Student: A proline sits in a loop just past two consecutive arginines on our target, the pyridoxal phosphate homeostasis protein from Actinomycetota. What does a minibinder need to fit such a site?

The target sequence: MIDAKEVADRVAHVRSEISNAGGSEVSLIAVTKSFGIDALRAAAAAGCEGVGENYAQELLEKVRDGLALIDVHFIGALQSNKVRSLAGHVALWQSVDRESVVDELGRRAPGASILIQVDTTQEPSKGGVAPELLDALRMRAESAGLIVKGLMTIGPTNGSPQDCEKSFEILRRLVNEHGLSVCSMGMSADYRIAVACGSTMVRVGSGLFGDRVRVSP

The starting binder: MTRSELEAKLRRNQRRLRRFQREYRRSRSSRTSGGYSDDDRDDLLYSISVLQYIIEVLEEMLA

Predicted structure:
Amino acid sequence: MIDAKEVADRVAHVRSEISNAGGSEVSLIAVTKSFGIDALRAAAAAGCEGVGENYAQELLEKVRDGLALIDVHFIGALQSNKVRSLAGHVALWQSVDRESVVDELGRRAPGASILIQVDTTQEPSKGGVAPELLDALRMRAESAGLIVKGLMTIGPTNGSPQDCEKSFEILRRLVNEHGLSVCSMGMSADYRIAVACGSTMVRVGSGLFGDRVRVSP
Amino acid sequence: MTRSELEAKLRRNQRRLRRFQREYRRSRSSRTSGGYSDDDRDDLLYSISVLQYIIEVLEEMLA
């Protein structure tokens, strides 16, 4: 069960930390995967700019009562066969990293706003387009009628502060080089570093809701 | 959410709705309909209904 007052306090804390890192206008996206509609409502009440959902089926189950209060971003591995059912629900697609997803979004979500996910860590299990292929994927996305608002990356797993900084500086540079406005990077463990590197959008889950712990009603 | 934030969200969703409605019109036009299946048209109608609902709720909150 999600305590809305506790979420509001945690949001205020995260916003304070963002400000201390130099990022007074950074969007805070509440990652609600593995939580119910109560988390989505609590994030909206606390003034988060959006919620991030990783899984299509989970998103669809949650959205009926909460959608109008807060923008929903899709931030998980995007399956092209799920784009169709999500199209009207998703305000920003953050995890676009390959041509098949671009093409399906063009067909199913006309004029969709997207971020292209870029691989800045070269870790085998992470998604994202290689930096050298970014320009080609962006051109395909724009040709498909999509609006590329910016870029996204996931920082290194268990990385040192220096590893995180290196990854985030790559994304910040690419956002600048392509003349884009959104730089989505930074999660619960590394958002302070990401903000210091020029993040405009952070995605925080456990920092807002705690670790997933069974709390009896 | 401030009134200004609600108004911005309303405007964004109105723009999204207009894009889906335009695509739906293209899917029915004799000149362009050949690129759309019946399932594509149903998907567009579903998305339109979702966006119309979002807009109605936002308008009620701003009333």

Tutor: Every structure and binding change here is computed, not measured. Each round mutates the reference, meaning the best binder so far.

Student: In the model, does arginine 19 to histidine tighten or loosen the complex?

Tutor: It loosens the modelled complex. Neither this variant nor the starting binder can be placed reliably on the target, so contacts offer no explanation.

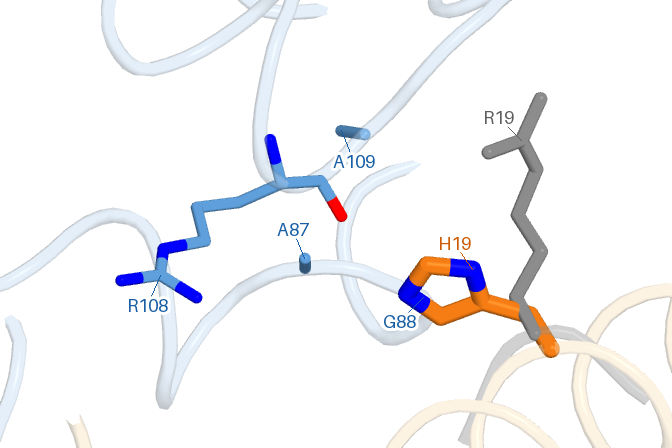
Arginine 19 to histidine near target Ala87 and Arg108, with the old binder overlaid on the new pose, the old side chain gray, the new one orange and target residues blue. Throughout, dashed lines are the polar contacts of just the one model drawn; a bond that most other predictions lack is treated as absent in the text.

Student: Is arginine 19 to tyrosine enhancing, neutral or detrimental for predicted affinity?

Tutor: Detrimental. The binder's placement stays uncertain with this larger ring too, and we keep Arg19.

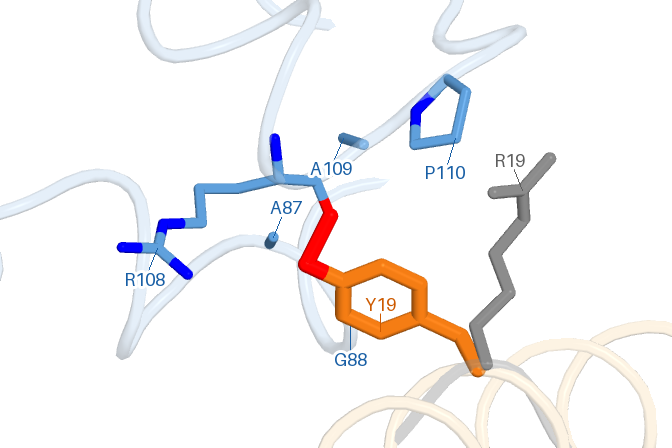
Arginine 19 to tyrosine, overlaid near target Arg108, Ala109 and Pro110.

Student: Is a variant with phenylalanine 20 to leucine, aspartate 40 to serine and leucine 51 to phenylalanine better, worse or the same?

Tutor: Worse, by prediction. With three mutations and no dependable pose, none can be singled out.

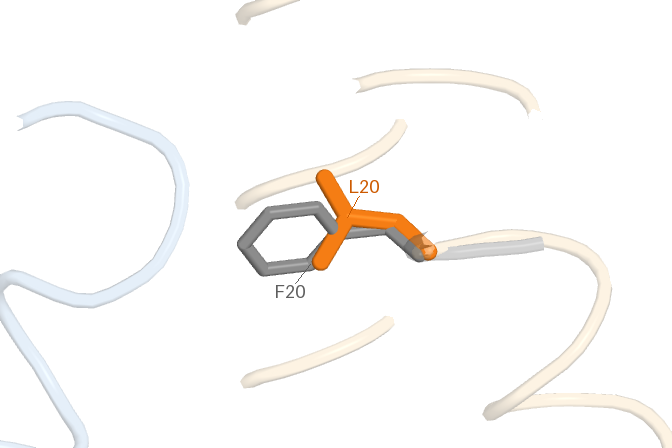
Phenylalanine 20 to leucine in overlay, with no target residue close enough to draw.

Student: What would you expect lysine 9 to glutamine to do to binding?

Tutor: Probably weaken it, the model says. It removes a positive charge from the first helix, but there is no trustworthy interface to interpret.

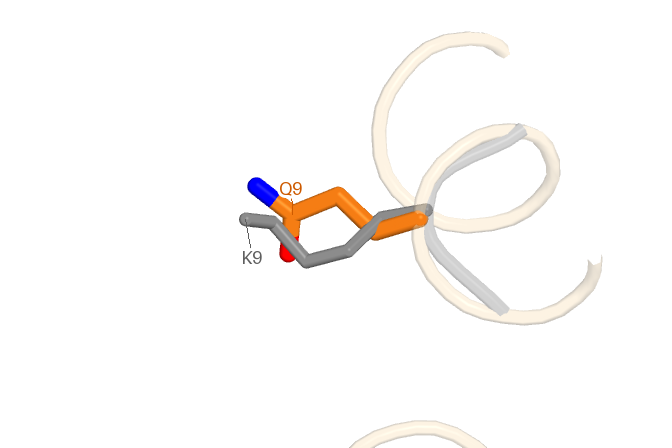
Lysine 9 to glutamine in overlay, with no target residue within drawing range.

Student: Does arginine 16 to tyrosine tighten or loosen the modelled complex?

Tutor: It loosens it. The pose remains unresolved, and the starting binder is still the reference.

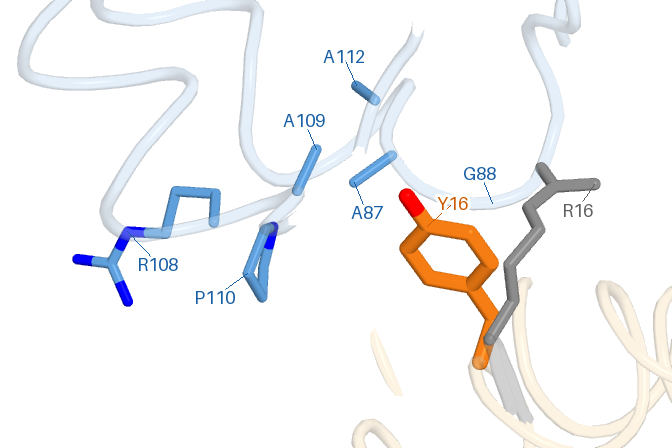
Arginine 16 to tyrosine, overlaid near target Ala87, Gly88 and Pro110.

Student: How would you classify glutamate 23 to threonine?

Tutor: Enhancing for predicted affinity, so it becomes the reference. The binder now takes a credible pose, with Thr23 in its first helix resting against target Pro110. A short, uncharged side chain plausibly suits that nonpolar ring better than a carboxylate, which is costly to pull out of water.

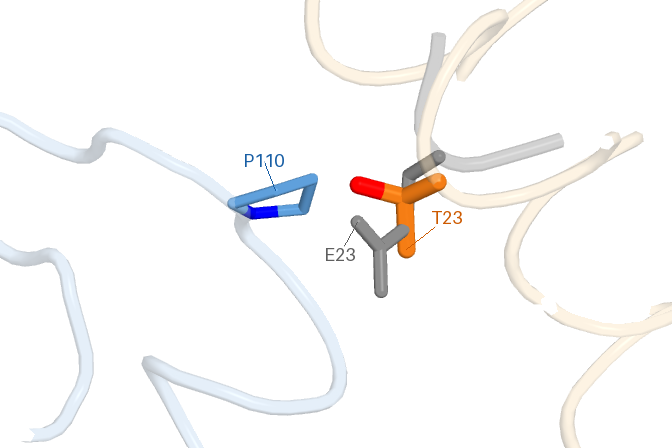
Glutamate 23 to threonine beside target Pro110.

Student: Is valine 50 to isoleucine better, worse or the same as that reference?

Tutor: Better in the model, and it is carried forward. In the second helix, both side chains lie against target Gly88 and His89. The partners are unchanged, but isoleucine's extra carbon may fill more of the room left by glycine's lack of a side chain.

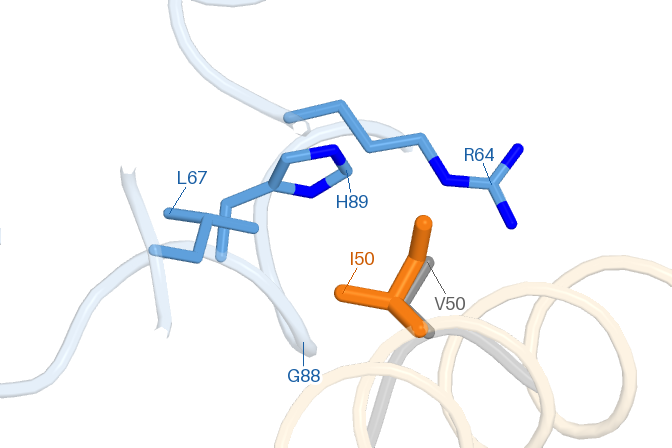
Valine 50 to isoleucine near target Gly88 and His89.

Student: What should arginine 19 to asparagine, leucine 44 to tyrosine and valine 57 to glycine do together?

Tutor: Strengthen predicted binding greatly, and all three enter the reference. Binder Arg19 touches target Gly111 and hydrogen-bonds to its backbone, whereas Asn19 sits against Pro110. Binder Leu44 only grazes target Arg108 and Pro110, while Tyr44 hydrogen-bonds to the Arg107 backbone, something leucine's side chain cannot do. Binder Gly57 gives up most of valine's contact with target Ala68.

Elsewhere, binder Ile50 and Tyr53 gain packing on the target's Asp65 and Gly66 stretch. Binder Lys9 loses its bond to target Leu67 and its packing on Ala68, and binder Tyr46 stops packing against target His89. The gain belongs to the combination, since no mutation is isolated.

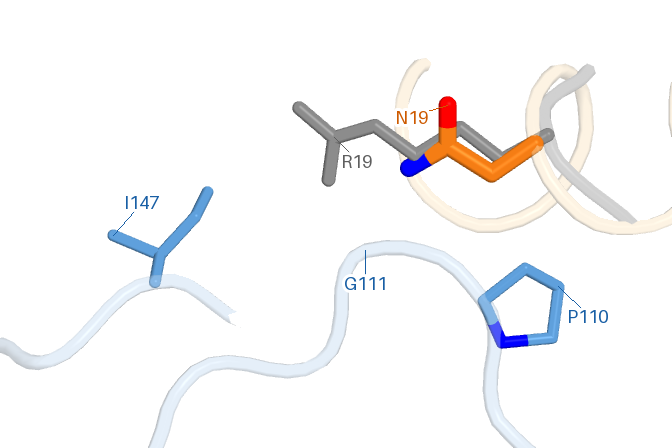
Arginine 19 to asparagine near target Pro110, Gly111 and Ile147.

Student: Does aspartate 39 to glutamine tighten or loosen the complex?

Tutor: Neither; modelled binding is about the same, so the reference stands. Both residues merely brush target Arg84 from the second helix. Binder Asp43 loses its salt bridge to target Arg108, at no evident net cost.

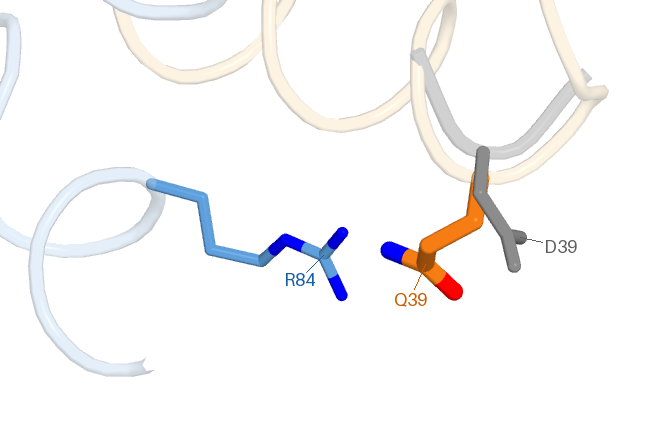
Aspartate 39 to glutamine beside target Arg84.

Student: Is leucine 58 to isoleucine enhancing, neutral or detrimental?

Tutor: Neutral in the prediction, and Leu58 stays. Either isomer covers target Ala68, although binder Ile54 loses its own contact there. That small nonpolar patch seems to accept both shapes.

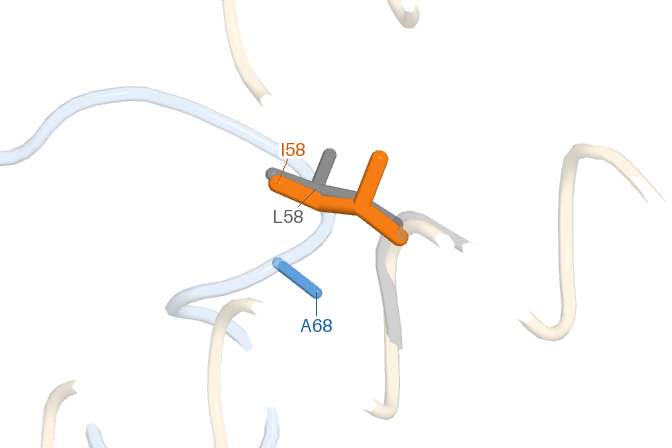
Leucine 58 to isoleucine beside target Ala68.

Student: How does arginine 16 to asparagine compare with the reference?

Tutor: Far worse for predicted binding. From the first helix, Arg16 hydrogen-bonds to the backbone of target Gly88 and Val90. With asparagine, the binder no longer has a reliable pose. Arginine is long and rich in hydrogen-bond donors, and asparagine is probably too short to replace it.

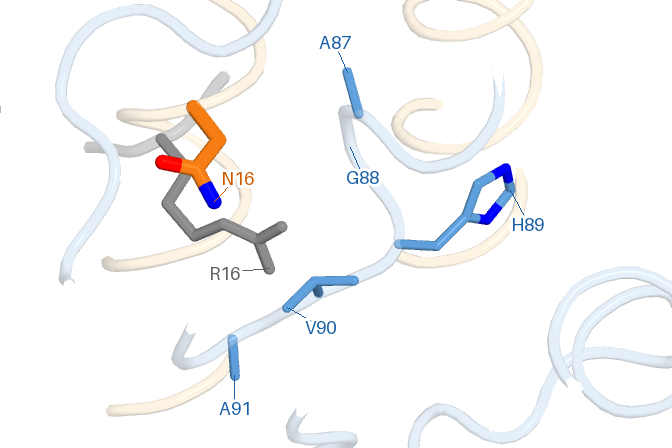
Arginine 16 to asparagine near target Gly88, His89 and Val90.

Student: What do you expect from isoleucine 50 to valine, leucine 51 to tyrosine and tyrosine 53 to tryptophan?

Tutor: Much weaker computed binding. In the reference, Ile50 meets target Asp65, Gly88 and His89, Leu51 skims target Gly88, and Tyr53 lies along target Asp65 and Gly66. The variant cannot be placed with confidence. Valine undoes an earlier gain and the larger rings may crowd the interface, but their shares cannot be separated.

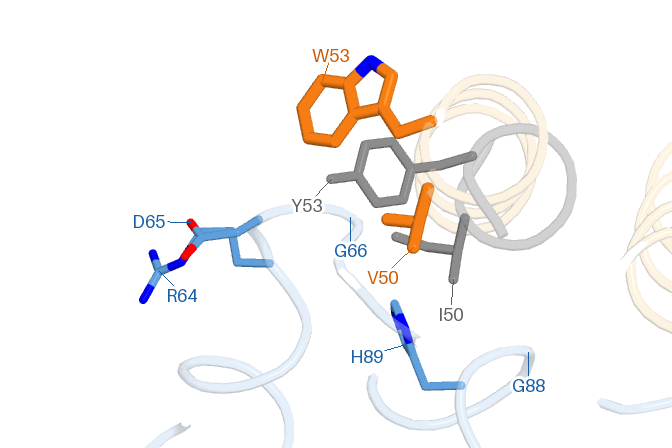
Isoleucine 50 to valine and tyrosine 53 to tryptophan near target Asp65, Gly66, Gly88 and His89.

Student: Do methionine 1 to histidine, asparagine 19 to aspartate and serine 37 to threonine tighten or loosen the modelled complex?

Tutor: Neither, so none is kept. Binder His1 hydrogen-bonds to the backbone of target Leu69, which Met1 hardly reaches. Asp19 keeps the contact with target Pro110, and loop position 37 has no lasting partner either way. Binder Lys9 and Tyr44 gain contacts while Ile50 and Tyr53 lose some, perhaps an even trade.

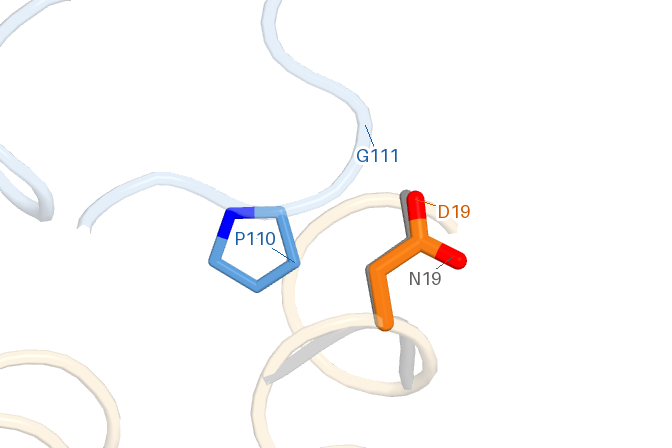
Asparagine 19 to aspartate beside target Pro110 and Gly111.

Student: How would you classify lysine 9 to arginine, tyrosine 46 to glutamate and isoleucine 54 to arginine together?

Tutor: Detrimental to predicted affinity. Binder Arg9 bonds to the backbone of target Cys48 and Leu69 instead of Ala68, and lacks lysine's salt bridge to Asp71. Binder Glu46 loses tyrosine's hydrogen bond to target His89. Binder Arg54 swaps packing on target Gly66 and Ala68 for backbone bonds to Ala68 and Ile70. The new bonds apparently do not repay the combined losses.

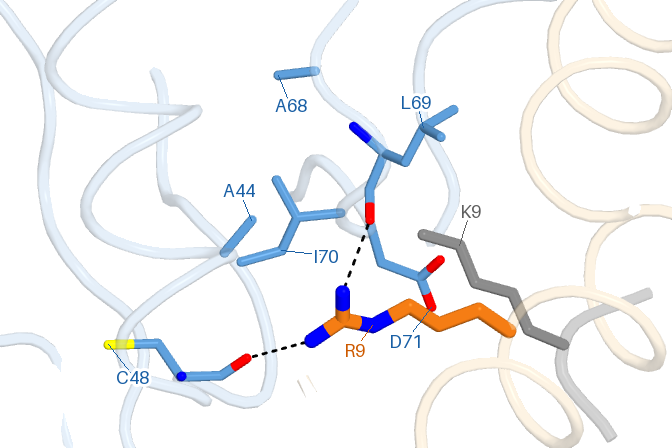
Lysine 9 to arginine near target Cys48, Leu69, Ile70 and Asp71.

Student: Is aspartate 40 to tyrosine better, worse or the same?

Tutor: Worse, as modelled. Asp40 in the second helix forms salt bridges with target Arg107 and Arg108. Tyrosine leans on both but cannot pair with their charges, which likely matters. Contacts shift elsewhere too, with binder Lys9 losing its bridge to target Asp71 and binder Glu5 nearing the like-charged target Glu49.

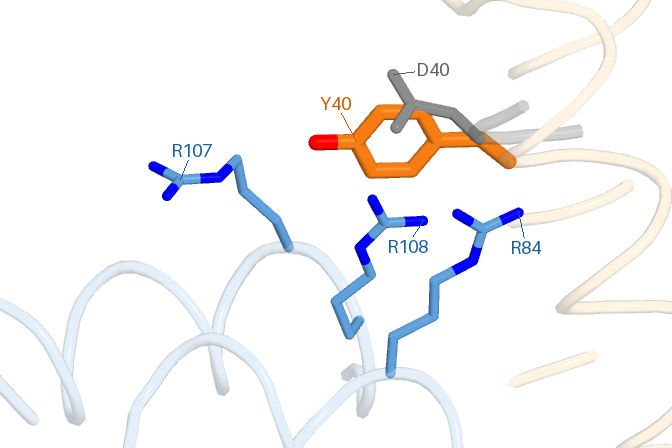
Aspartate 40 to tyrosine near target Arg84, Arg107 and Arg108.

Student: What would glycine 35 to tyrosine do to binding, if anything?

Tutor: Probably weaken it, according to the prediction. This loop position keeps its backbone hydrogen bond to target Arg107, so local contacts do not explain the drop. Glycine may permit a loop shape that seats the second helix, since binder Ile50 and Tyr53 now lose their packing around target Asp65.

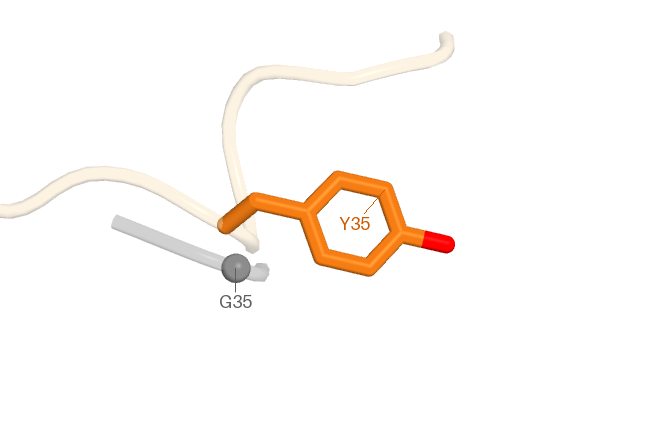
Glycine 35 to tyrosine, with no target residue near enough to draw.

Student: Does serine 47 to asparagine tighten or loosen the modelled complex?

Tutor: It loosens it. Binder Ser47 scarcely meets target Ala87 and Gly88, while Asn47 presses against both and bonds to the Gly88 backbone. Those added contacts do not account for the result, though the space may be tight for a larger polar group.

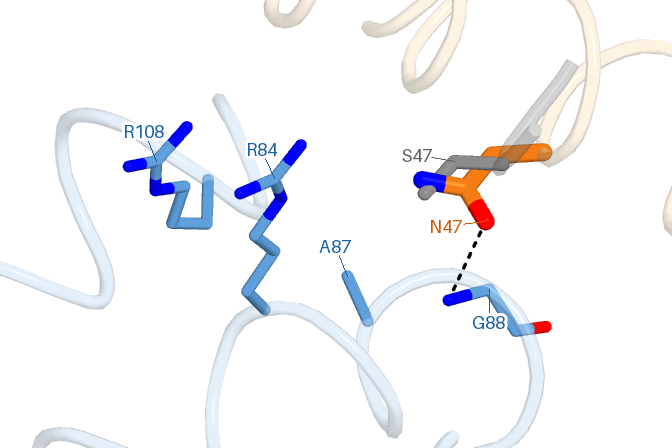
Serine 47 to asparagine near target Ala87 and Gly88.

Student: Which design is best overall?

Tutor: The one carrying glutamate 23 to threonine, valine 50 to isoleucine, arginine 19 to asparagine, leucine 44 to tyrosine and valine 57 to glycine. It is predicted to bind far better than the start, with a confidently modelled interface.

Its sequence: MTRSELEAKLRRNQRRLRNFQRTYRRSRSSRTSGGYSDDDRDDYLYSISILQYIIEGLEEMLA

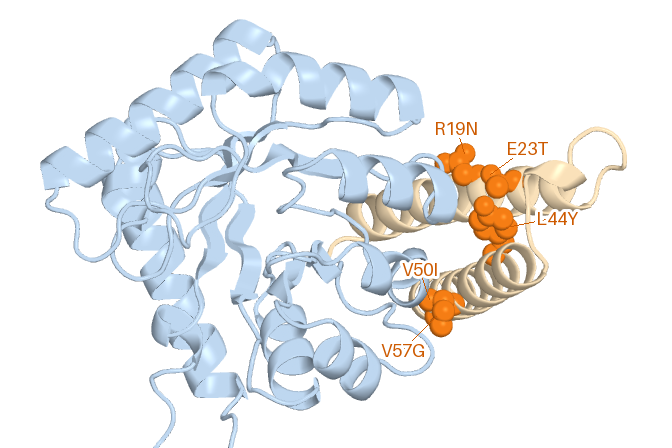
The whole final complex, with the target pale blue, the binder pale orange and side chains that differ from the start as orange spheres.

Student: So what does this target want from a binder?

Tutor: The predictions favor a long hydrogen-bond donor, binder Arg16, at the backbone of target Gly88 and Val90. Around target Pro110, they favor compact residues at binder positions 19 and 23 alongside Phe20. Charges are matched, with binder Asp40 and Asp43 facing the target's Arg84, Arg107 and Arg108 cluster, and binder Lys9 and Arg12 facing target Asp71.

Binder Ile50 is preferred over valine against target Gly88 and His89, while binder Tyr53, Ile54, Leu58 and Met61 cover the target loop from Asp65 to Leu69 with largely nonpolar surface. Binder Tyr44 and Tyr46 add hydrogen bonds, although neither is tested alone.

The predictions argue against shortening Arg16, trading Asp40's charge for a ring, or enlarging Gly35 or Ser47, even when the larger residue makes more contacts.